Scientist: The target is small ribosomal subunit protein bS6 from Actinomycetota: MRKYETMLIARADLEETQLKALFDDVSALIVREEGFVKSVDVWGLRRLEYPIEHQESGHYAVINFESGVGVVKEMERVMNIRDDVLRIKTFVRDRG

The starting minibinder is: SERERERRERIRLARLPLMFELSGLLDRLQKTSGGEEVEKIYEWAERSLEKFERQVAEIRAEQ

A model of the two together, with the target as the first chain:
Amino acid sequence: MRKYETMLIARADLEETQLKALFDDVSALIVREEGFVKSVDVWGLRRLEYPIEHQESGHYAVINFESGVGVVKEMERVMNIRDDVLRIKTFVRDRG
Amino acid sequence: SERERERRERIRLARLPLMFELSGLLDRLQKTSGGEEVEKIYEWAERSLEKFERQVAEIRAEQ
């Protein structure tokens, strides 16, 4: 298993309950695939450095988790289908 | 020390937006054939790097 950090940007027009549901959904997906979610760090609404899908802002969050590489691939595949996710990208976290 | 570990963690976290932004710009660069779009990608990449450099400088300047 490896440590990963996923940055996710959700559409700006989501309500708080929709955001909560989104973060719960991604966390549940990781756990279902036998990963372990360490934290979901909500950064809040931020202006994008460049437009994504014609959007100028979005809700940023970072999901810290441990998993096999197959979990990352499946999680990103499923999340990229969603209408409420503008972009998702996962990075390997080195120790120290 | 705990302070050094926290500072390293903050600098590490400052890399995430940069890596995120640059990876998206690379994806766009692969798909574009227009010189005007390439110039926009260059400008956005410069701004992303400058933002990161300022953030790191601020973290290092804290006592």

All structures and binding outcomes here are computed, not measured.

The first candidate is L16F. In the binder's first helix, L16 rests against target E5, V62 and F91. How does the edit change affinity?

Colleague: It probably lowers it sharply, so the starting design remains the current lead. No reliable bound pose emerges. Phenylalanine is still hydrophobic, but its rigid ring may not fit where leucine does.

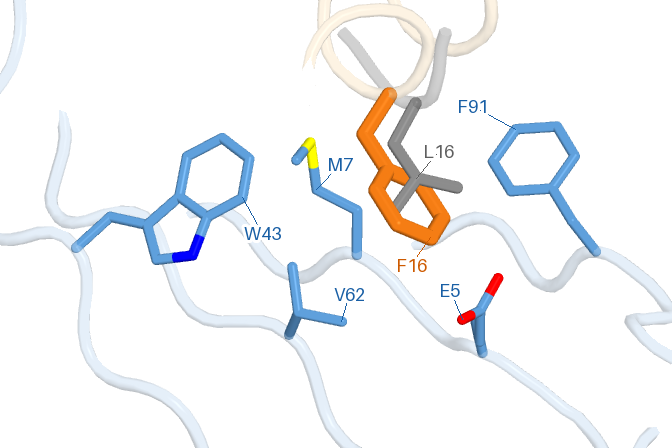
L16F, with the old side chain in gray, the new one in orange, and target E5, M7, W43, V62 and F91 in blue. The close-ups each come from a single predicted structure, whose polar contacts are dashed; a bond that most other predictions lack is treated as absent in the text.

Scientist: E9I/L16Y changes that leucine along with binder E9, which forms a salt bridge with target R93. Is it true that this binds more poorly than the current lead?

Colleague: Yes, far more poorly in the prediction, with no dependable placement. The two edits can't be separated, though the result fits the idea that position 16 has little room for a ring.

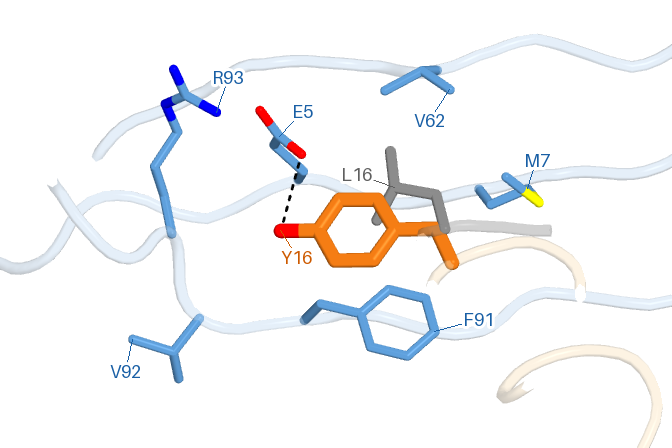
L16Y beside target E5, M7, V62, F91 and R93.

Scientist: Binder R12 pairs with target E5 and lies against the like-charged R93, while binder L25 touches target Y50. Does R12A/L25N help or hurt?

Colleague: It is predicted to hurt badly, leaving the binding geometry uncertain. Alanine can't form a salt bridge, and asparagine offers an aromatic ring little nonpolar surface. Either loss could be responsible.

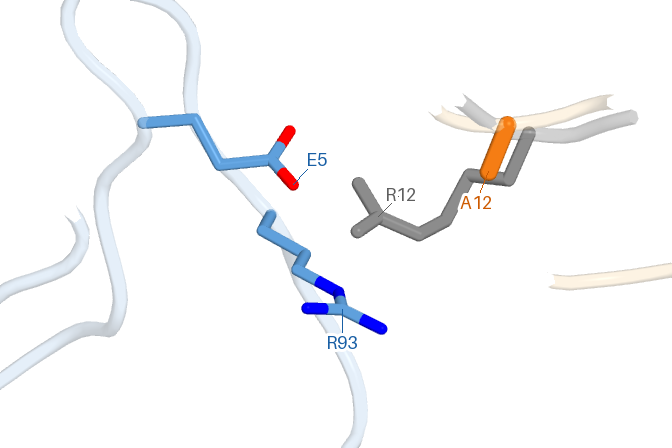
R12A with target E5 and R93.

Scientist: Binder F20 lies across target M7, I9, R87, K89 and F91, with a backbone hydrogen bond to R87. K51, on the binder's second helix, rests on target E49 in a salt bridge. How does F20H/K51D change affinity?

Colleague: It probably falls steeply, and no convincing complex forms. Histidine is smaller and more polar than phenylalanine, which may suit those target strands poorly, while aspartate could repel target E49.

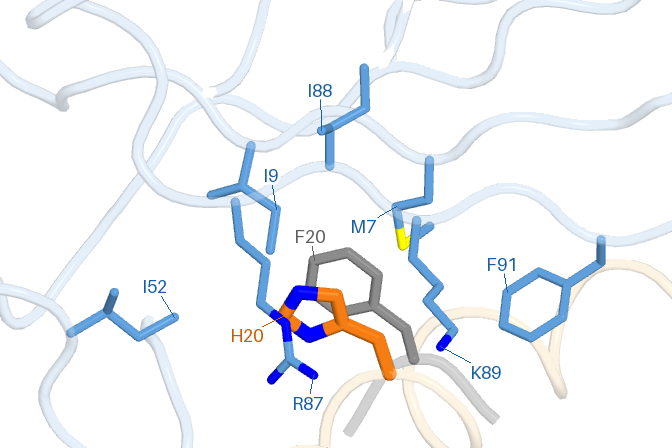
F20H among target M7, I9, R87, K89 and F91.

Scientist: Binder E21 touches target loop residues E49 and Y50, putting two negative charges close together, and makes a backbone hydrogen bond to Y50. Would E21V bind more poorly?

Colleague: No, predicted binding is comparable, and the current lead stays. Valine touches both residues without the hydrogen bond. Binder L16 trades target E5 for M7, and binder D27 gains a salt bridge to target R87. The gains and losses may simply cancel.

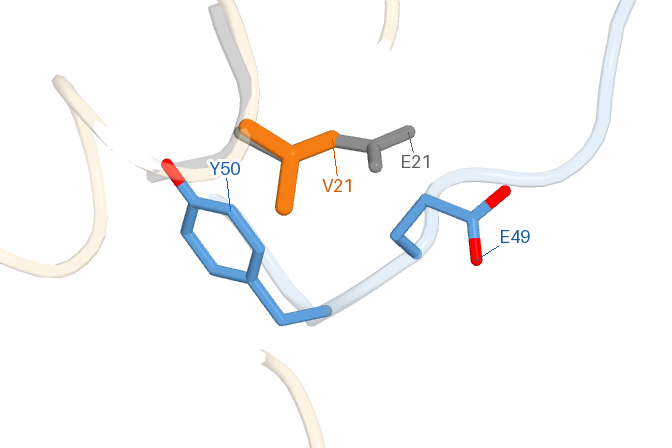
E21V next to target E49 and Y50.

Scientist: K51E reverses the binder charge that pairs with target E49. Does it help or hurt?

Colleague: It hurts, according to the prediction. The salt bridge disappears and the glutamate only grazes E49, which suggests that this acidic spot on the loop favors a positive partner.

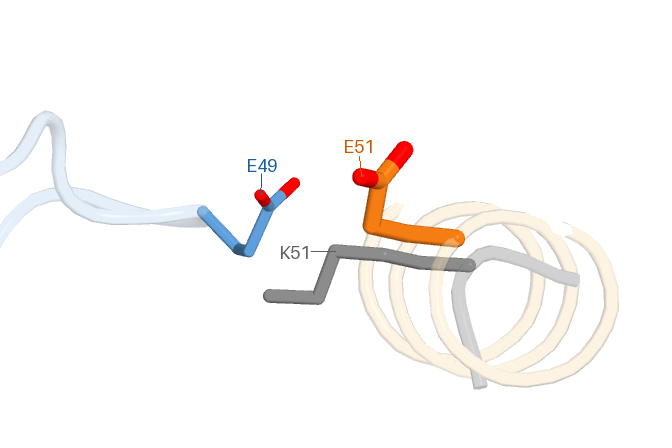
K51E with target E49.

Scientist: Binder G24, in the first helix, makes only glancing contact with target Y50 and R87. What does G24Q do to affinity?

Colleague: It probably lowers it greatly, and the binder has no well-defined pose. Glycine's lack of a side chain may let the helix approach closely, so a position with little contact can still be short of space.

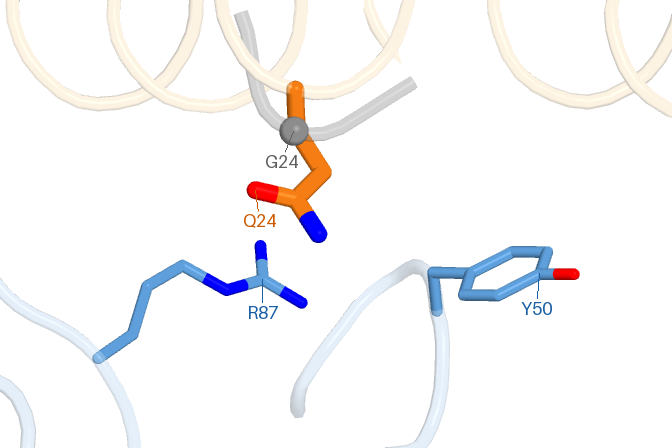
G24Q with target Y50 and R87.

Scientist: Binder R28 leans on target Y50 and hydrogen-bonds to the backbone of target P51. Is R28E a weaker binder than the current lead?

Colleague: Yes, it is expected to be weaker. The glutamate finds no lasting contact, and binder S23 loses its hydrogen bond to target R87. In this design, arginine may help secure this end of the helix by donating a hydrogen bond that glutamate's side chain can't.

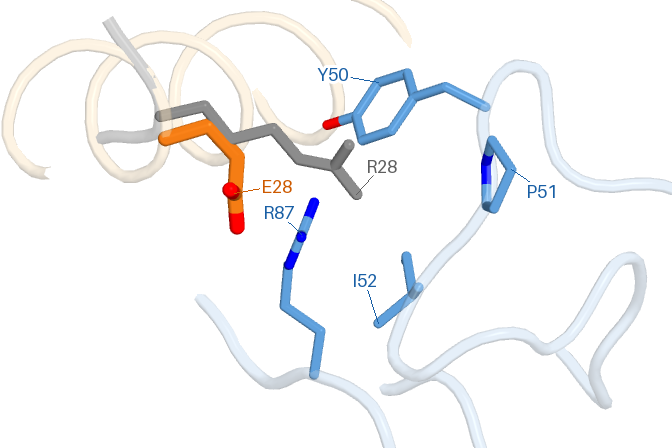
R28E near target Y50, P51, I52 and R87.

Scientist: Binder S48, on the second helix, just brushes target E49. Does S48N help or hurt?

Colleague: It hurts predicted binding. Asparagine makes no consistent contact, but the interface shifts. Binder F20, S23 and D27 gain contacts with target Y60, K89 and R87, respectively. Binder P17 leaves target M7, and binder E21 and R28 lose their hydrogen bonds to the target loop. A looser hold there may outweigh the gains.

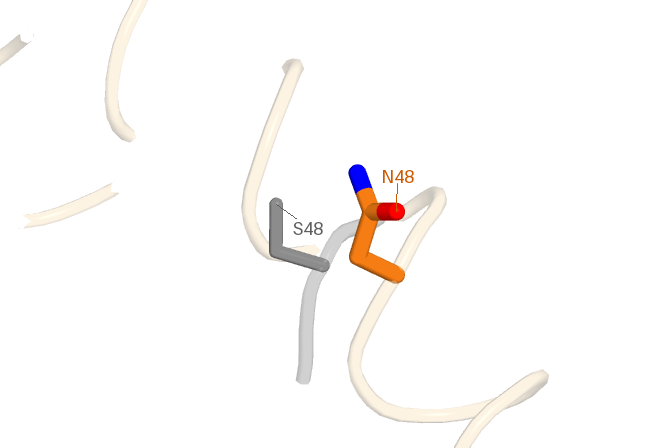
S48N, with the old binder laid onto the new pose and no target residue close enough to draw.

Scientist: Back to binder E21, beside target E49 and Y50. How does E21L change affinity?

Colleague: It probably lowers it. Leucine keeps those contacts and the backbone hydrogen bond to Y50, but binder F20 loses its backbone bond to target R87. Removing the negative charge appears insufficient, and since valine is tolerated, size or shape may matter.

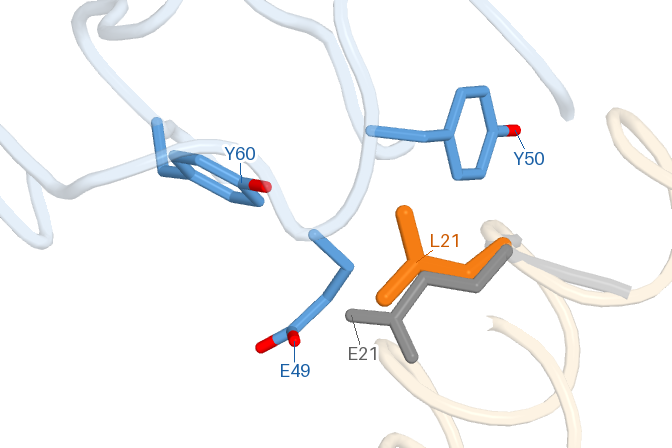
E21L beside target E49, Y50 and Y60.

Scientist: F20Q/D27W replaces the binder ring that spans the target strands and an aspartate that only skims target R87. Would you expect poorer binding?

Colleague: Yes, the prediction is much poorer, without a trustworthy pose. As with histidine, a polar residue at 20 may cover the nonpolar patch badly, though the bulky tryptophan could also interfere.

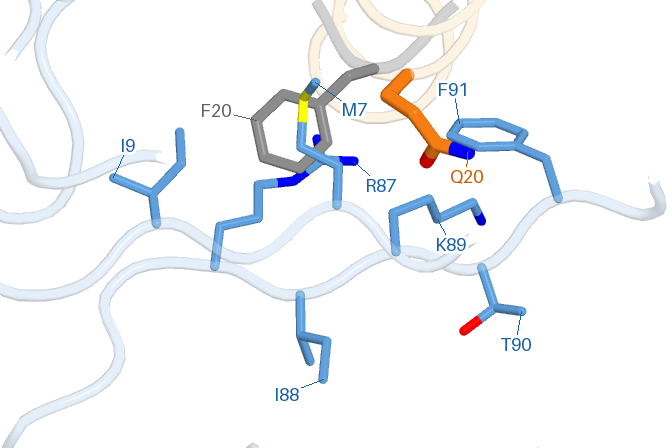
F20Q, with the variant laid onto the earlier design's pose, among target M7, I9, R87, K89 and F91.

Scientist: Binder R12 pairs with target E5 beside R93, and binder E21 meets target E49 and Y50. Does R12M/E21Q help or hurt?

Colleague: It likely hurts. Methionine still touches R93 but loses the salt bridge. Glutamine keeps the E49 contact and backbone hydrogen bond, but no longer nestles against Y50. Binder L16 gains target M7 and binder D27 pairs with target R87, yet these gains and the relief of like charges apparently don't cover the losses.

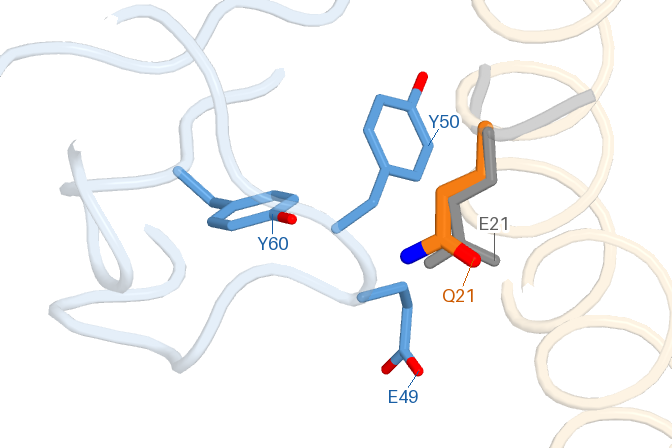
E21Q with target E49, Y50 and Y60.

Scientist: Binder E21 and K51 both touch target E49, one with a like charge and one with the opposite. How does E21K/K51A affect affinity?

Colleague: It probably drops a long way, and the complex can't be placed with confidence. A lysine at 21 seemingly can't stand in for the one at 51, and it may be too long for its site.

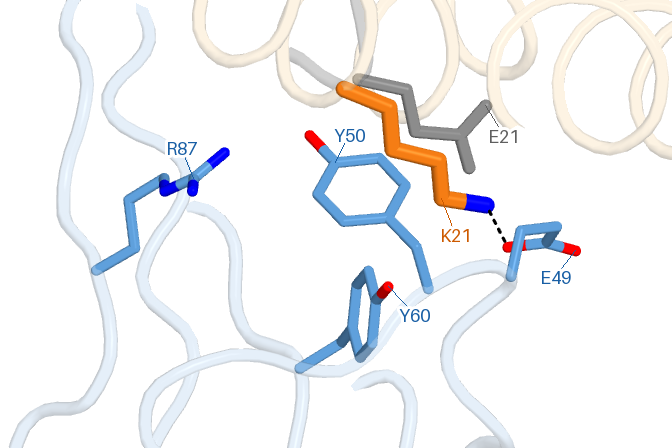
E21K near target E49, Y50, Y60 and R87.

Scientist: R12G/L16N changes the binder residues that together cover target E5, V62, F91 and R93. Is it true that this candidate binds less well?

Colleague: Yes, far less well as modelled, with no settled pose. It gives up both a salt-bridging arginine and a hydrophobic leucine, and glycine may also loosen the helix. Their separate effects are unknown.

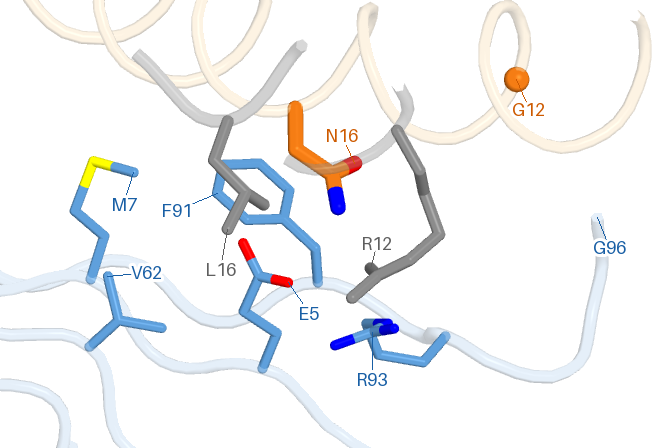
R12G/L16N with target E5, M7, V62, F91 and R93.

Scientist: W44, on the binder's second helix, sits against target Y50 and P51. Does W44Y help or hurt?

Colleague: Neither, by the prediction, so the current lead is unchanged. Tyrosine keeps Y50 but not P51, and binder R28 loses its hold on both. A smaller aromatic ring may suffice, although the contacts don't explain why these losses cost so little.

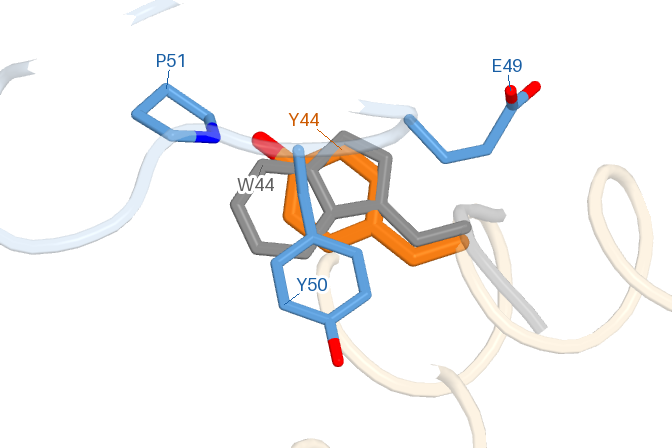
W44Y beside target E49, Y50 and P51.

Scientist: In the first helix, binder M19 touches target F91, while binder E21 lies against target E49 and Y50. How does M19N/E21T change affinity?

Colleague: It probably raises it greatly, and this candidate becomes the current lead. Both new residues keep those neighbors. Binder L16 adds target M7 and binder F20 adds target Y60, while binder K51 sits less snugly on E49 but retains its salt bridge. Threonine is compact like valine, yet polar, so it may relieve repulsion while suiting the acidic loop. Neither edit appears alone, so the credit can't be assigned.

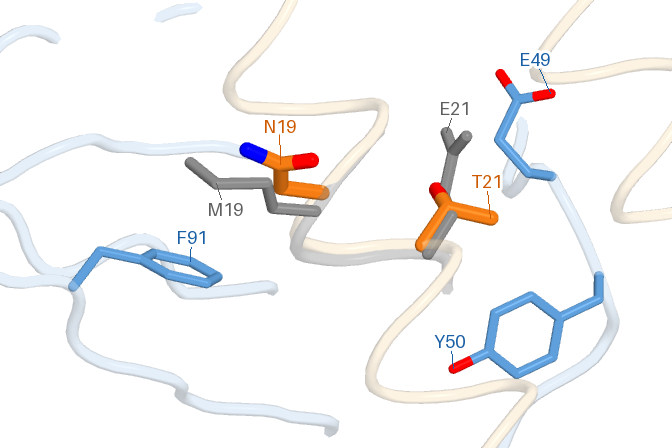
M19N/E21T with target E49, Y50 and F91.

Scientist: With M19N/E21T carried forward, binder P17 contacts target M7 and W43. Does P17F bind more poorly than the current lead?

Colleague: No, it is predicted to bind more strongly, and it becomes the current lead. Phenylalanine keeps those contacts and reaches target R46, E49 and Y60. Binder L13 now meets target W43, though binder F20 loses its backbone hydrogen bond to target R87. The ring likely covers surface that proline can't reach, and removing proline may also make the helix more regular.

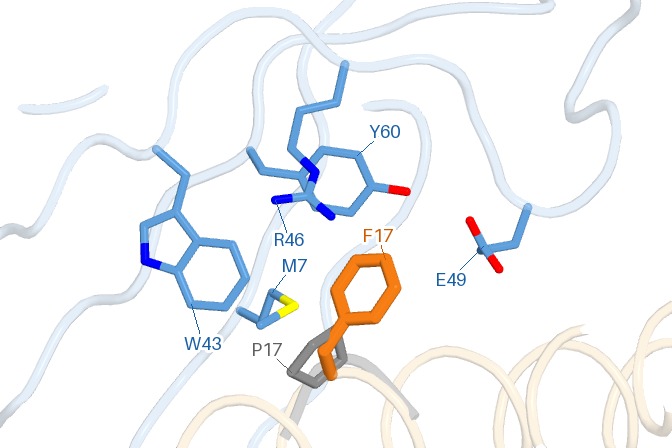
P17F among target M7, W43, R46, E49 and Y60.

Scientist: In the current lead, binder R28 only hydrogen-bonds to the backbone of target P51. Does R28E help or hurt here?

Colleague: Probably neither, and the edit isn't kept. Glutamate loses that bond but lies against target Y50, and binder F17 loses target R46. The same edit weakens predicted binding in the starting design, so the remodelled interface may depend less on this arginine.

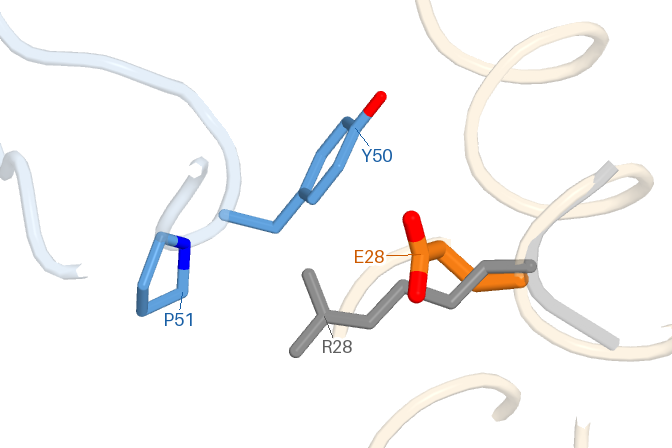
R28E with target Y50 and P51.

Scientist: Binder L25, in the first helix, rests against target Y50. How does L25K change affinity?

Colleague: It probably lowers it severely. Lysine still touches Y50, but binder W44 loses that residue, and binder F17 loses target R46 and E49. A charge here may disturb the nonpolar cluster around Y50 and unseat its neighbors.

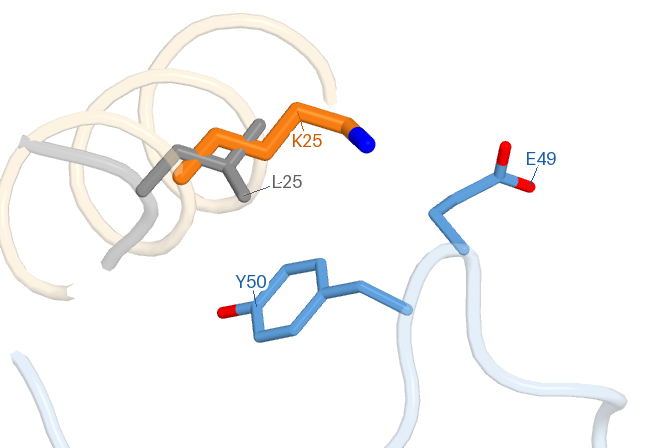
L25K beside target E49 and Y50.

Scientist: Which design comes out best overall?

Colleague: P17F/M19N/E21T, which has a confidently modelled interface and is predicted to bind far better than the start: SERERERRERIRLARLFLNFTLSGLLDRLQKTSGGEEVEKIYEWAERSLEKFERQVAEIRAEQ

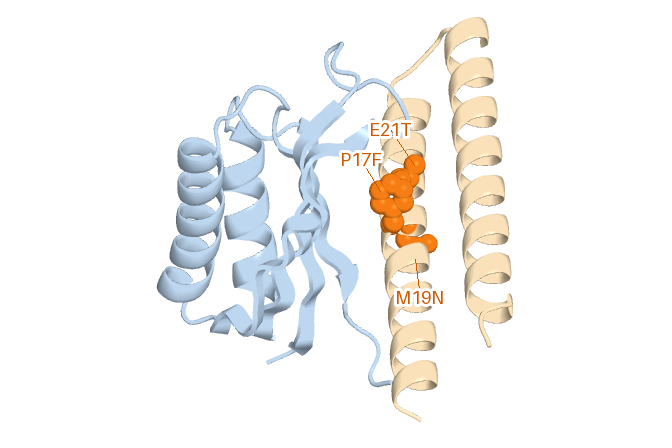
The whole final complex, with the target in pale blue, the binder in pale orange and the side chains of P17F/M19N/E21T as orange spheres.

Scientist: So what does this target want from a binder?

Colleague: The predictions favor a hydrophobic helix face on the target strands. That means leucine at binder position 16 against target V62 and F91, phenylalanine at 17 against target M7, W43 and Y60, and phenylalanine at 20 across target M7, I9 and F91. Around target Y50, they favor leucine at binder position 25, an aromatic residue at 44 and glycine at 24. Compact, neutral threonine at binder position 21 does well together with asparagine at 19. Binder R12 and K51 supply positive partners for target E5 and E49, and binder S48 hydrogen-bonds to E49 in the best design.

On the binder, the predictions argue against rings at 16, leucine at 21, glutamine at 24, lysine at 25, asparagine at 48 and an acid at 51. Polar replacements at 20 and removal of R12 also fare poorly, though only ever in combination with other edits. Whether binder R28 matters appears to depend on the rest of the interface.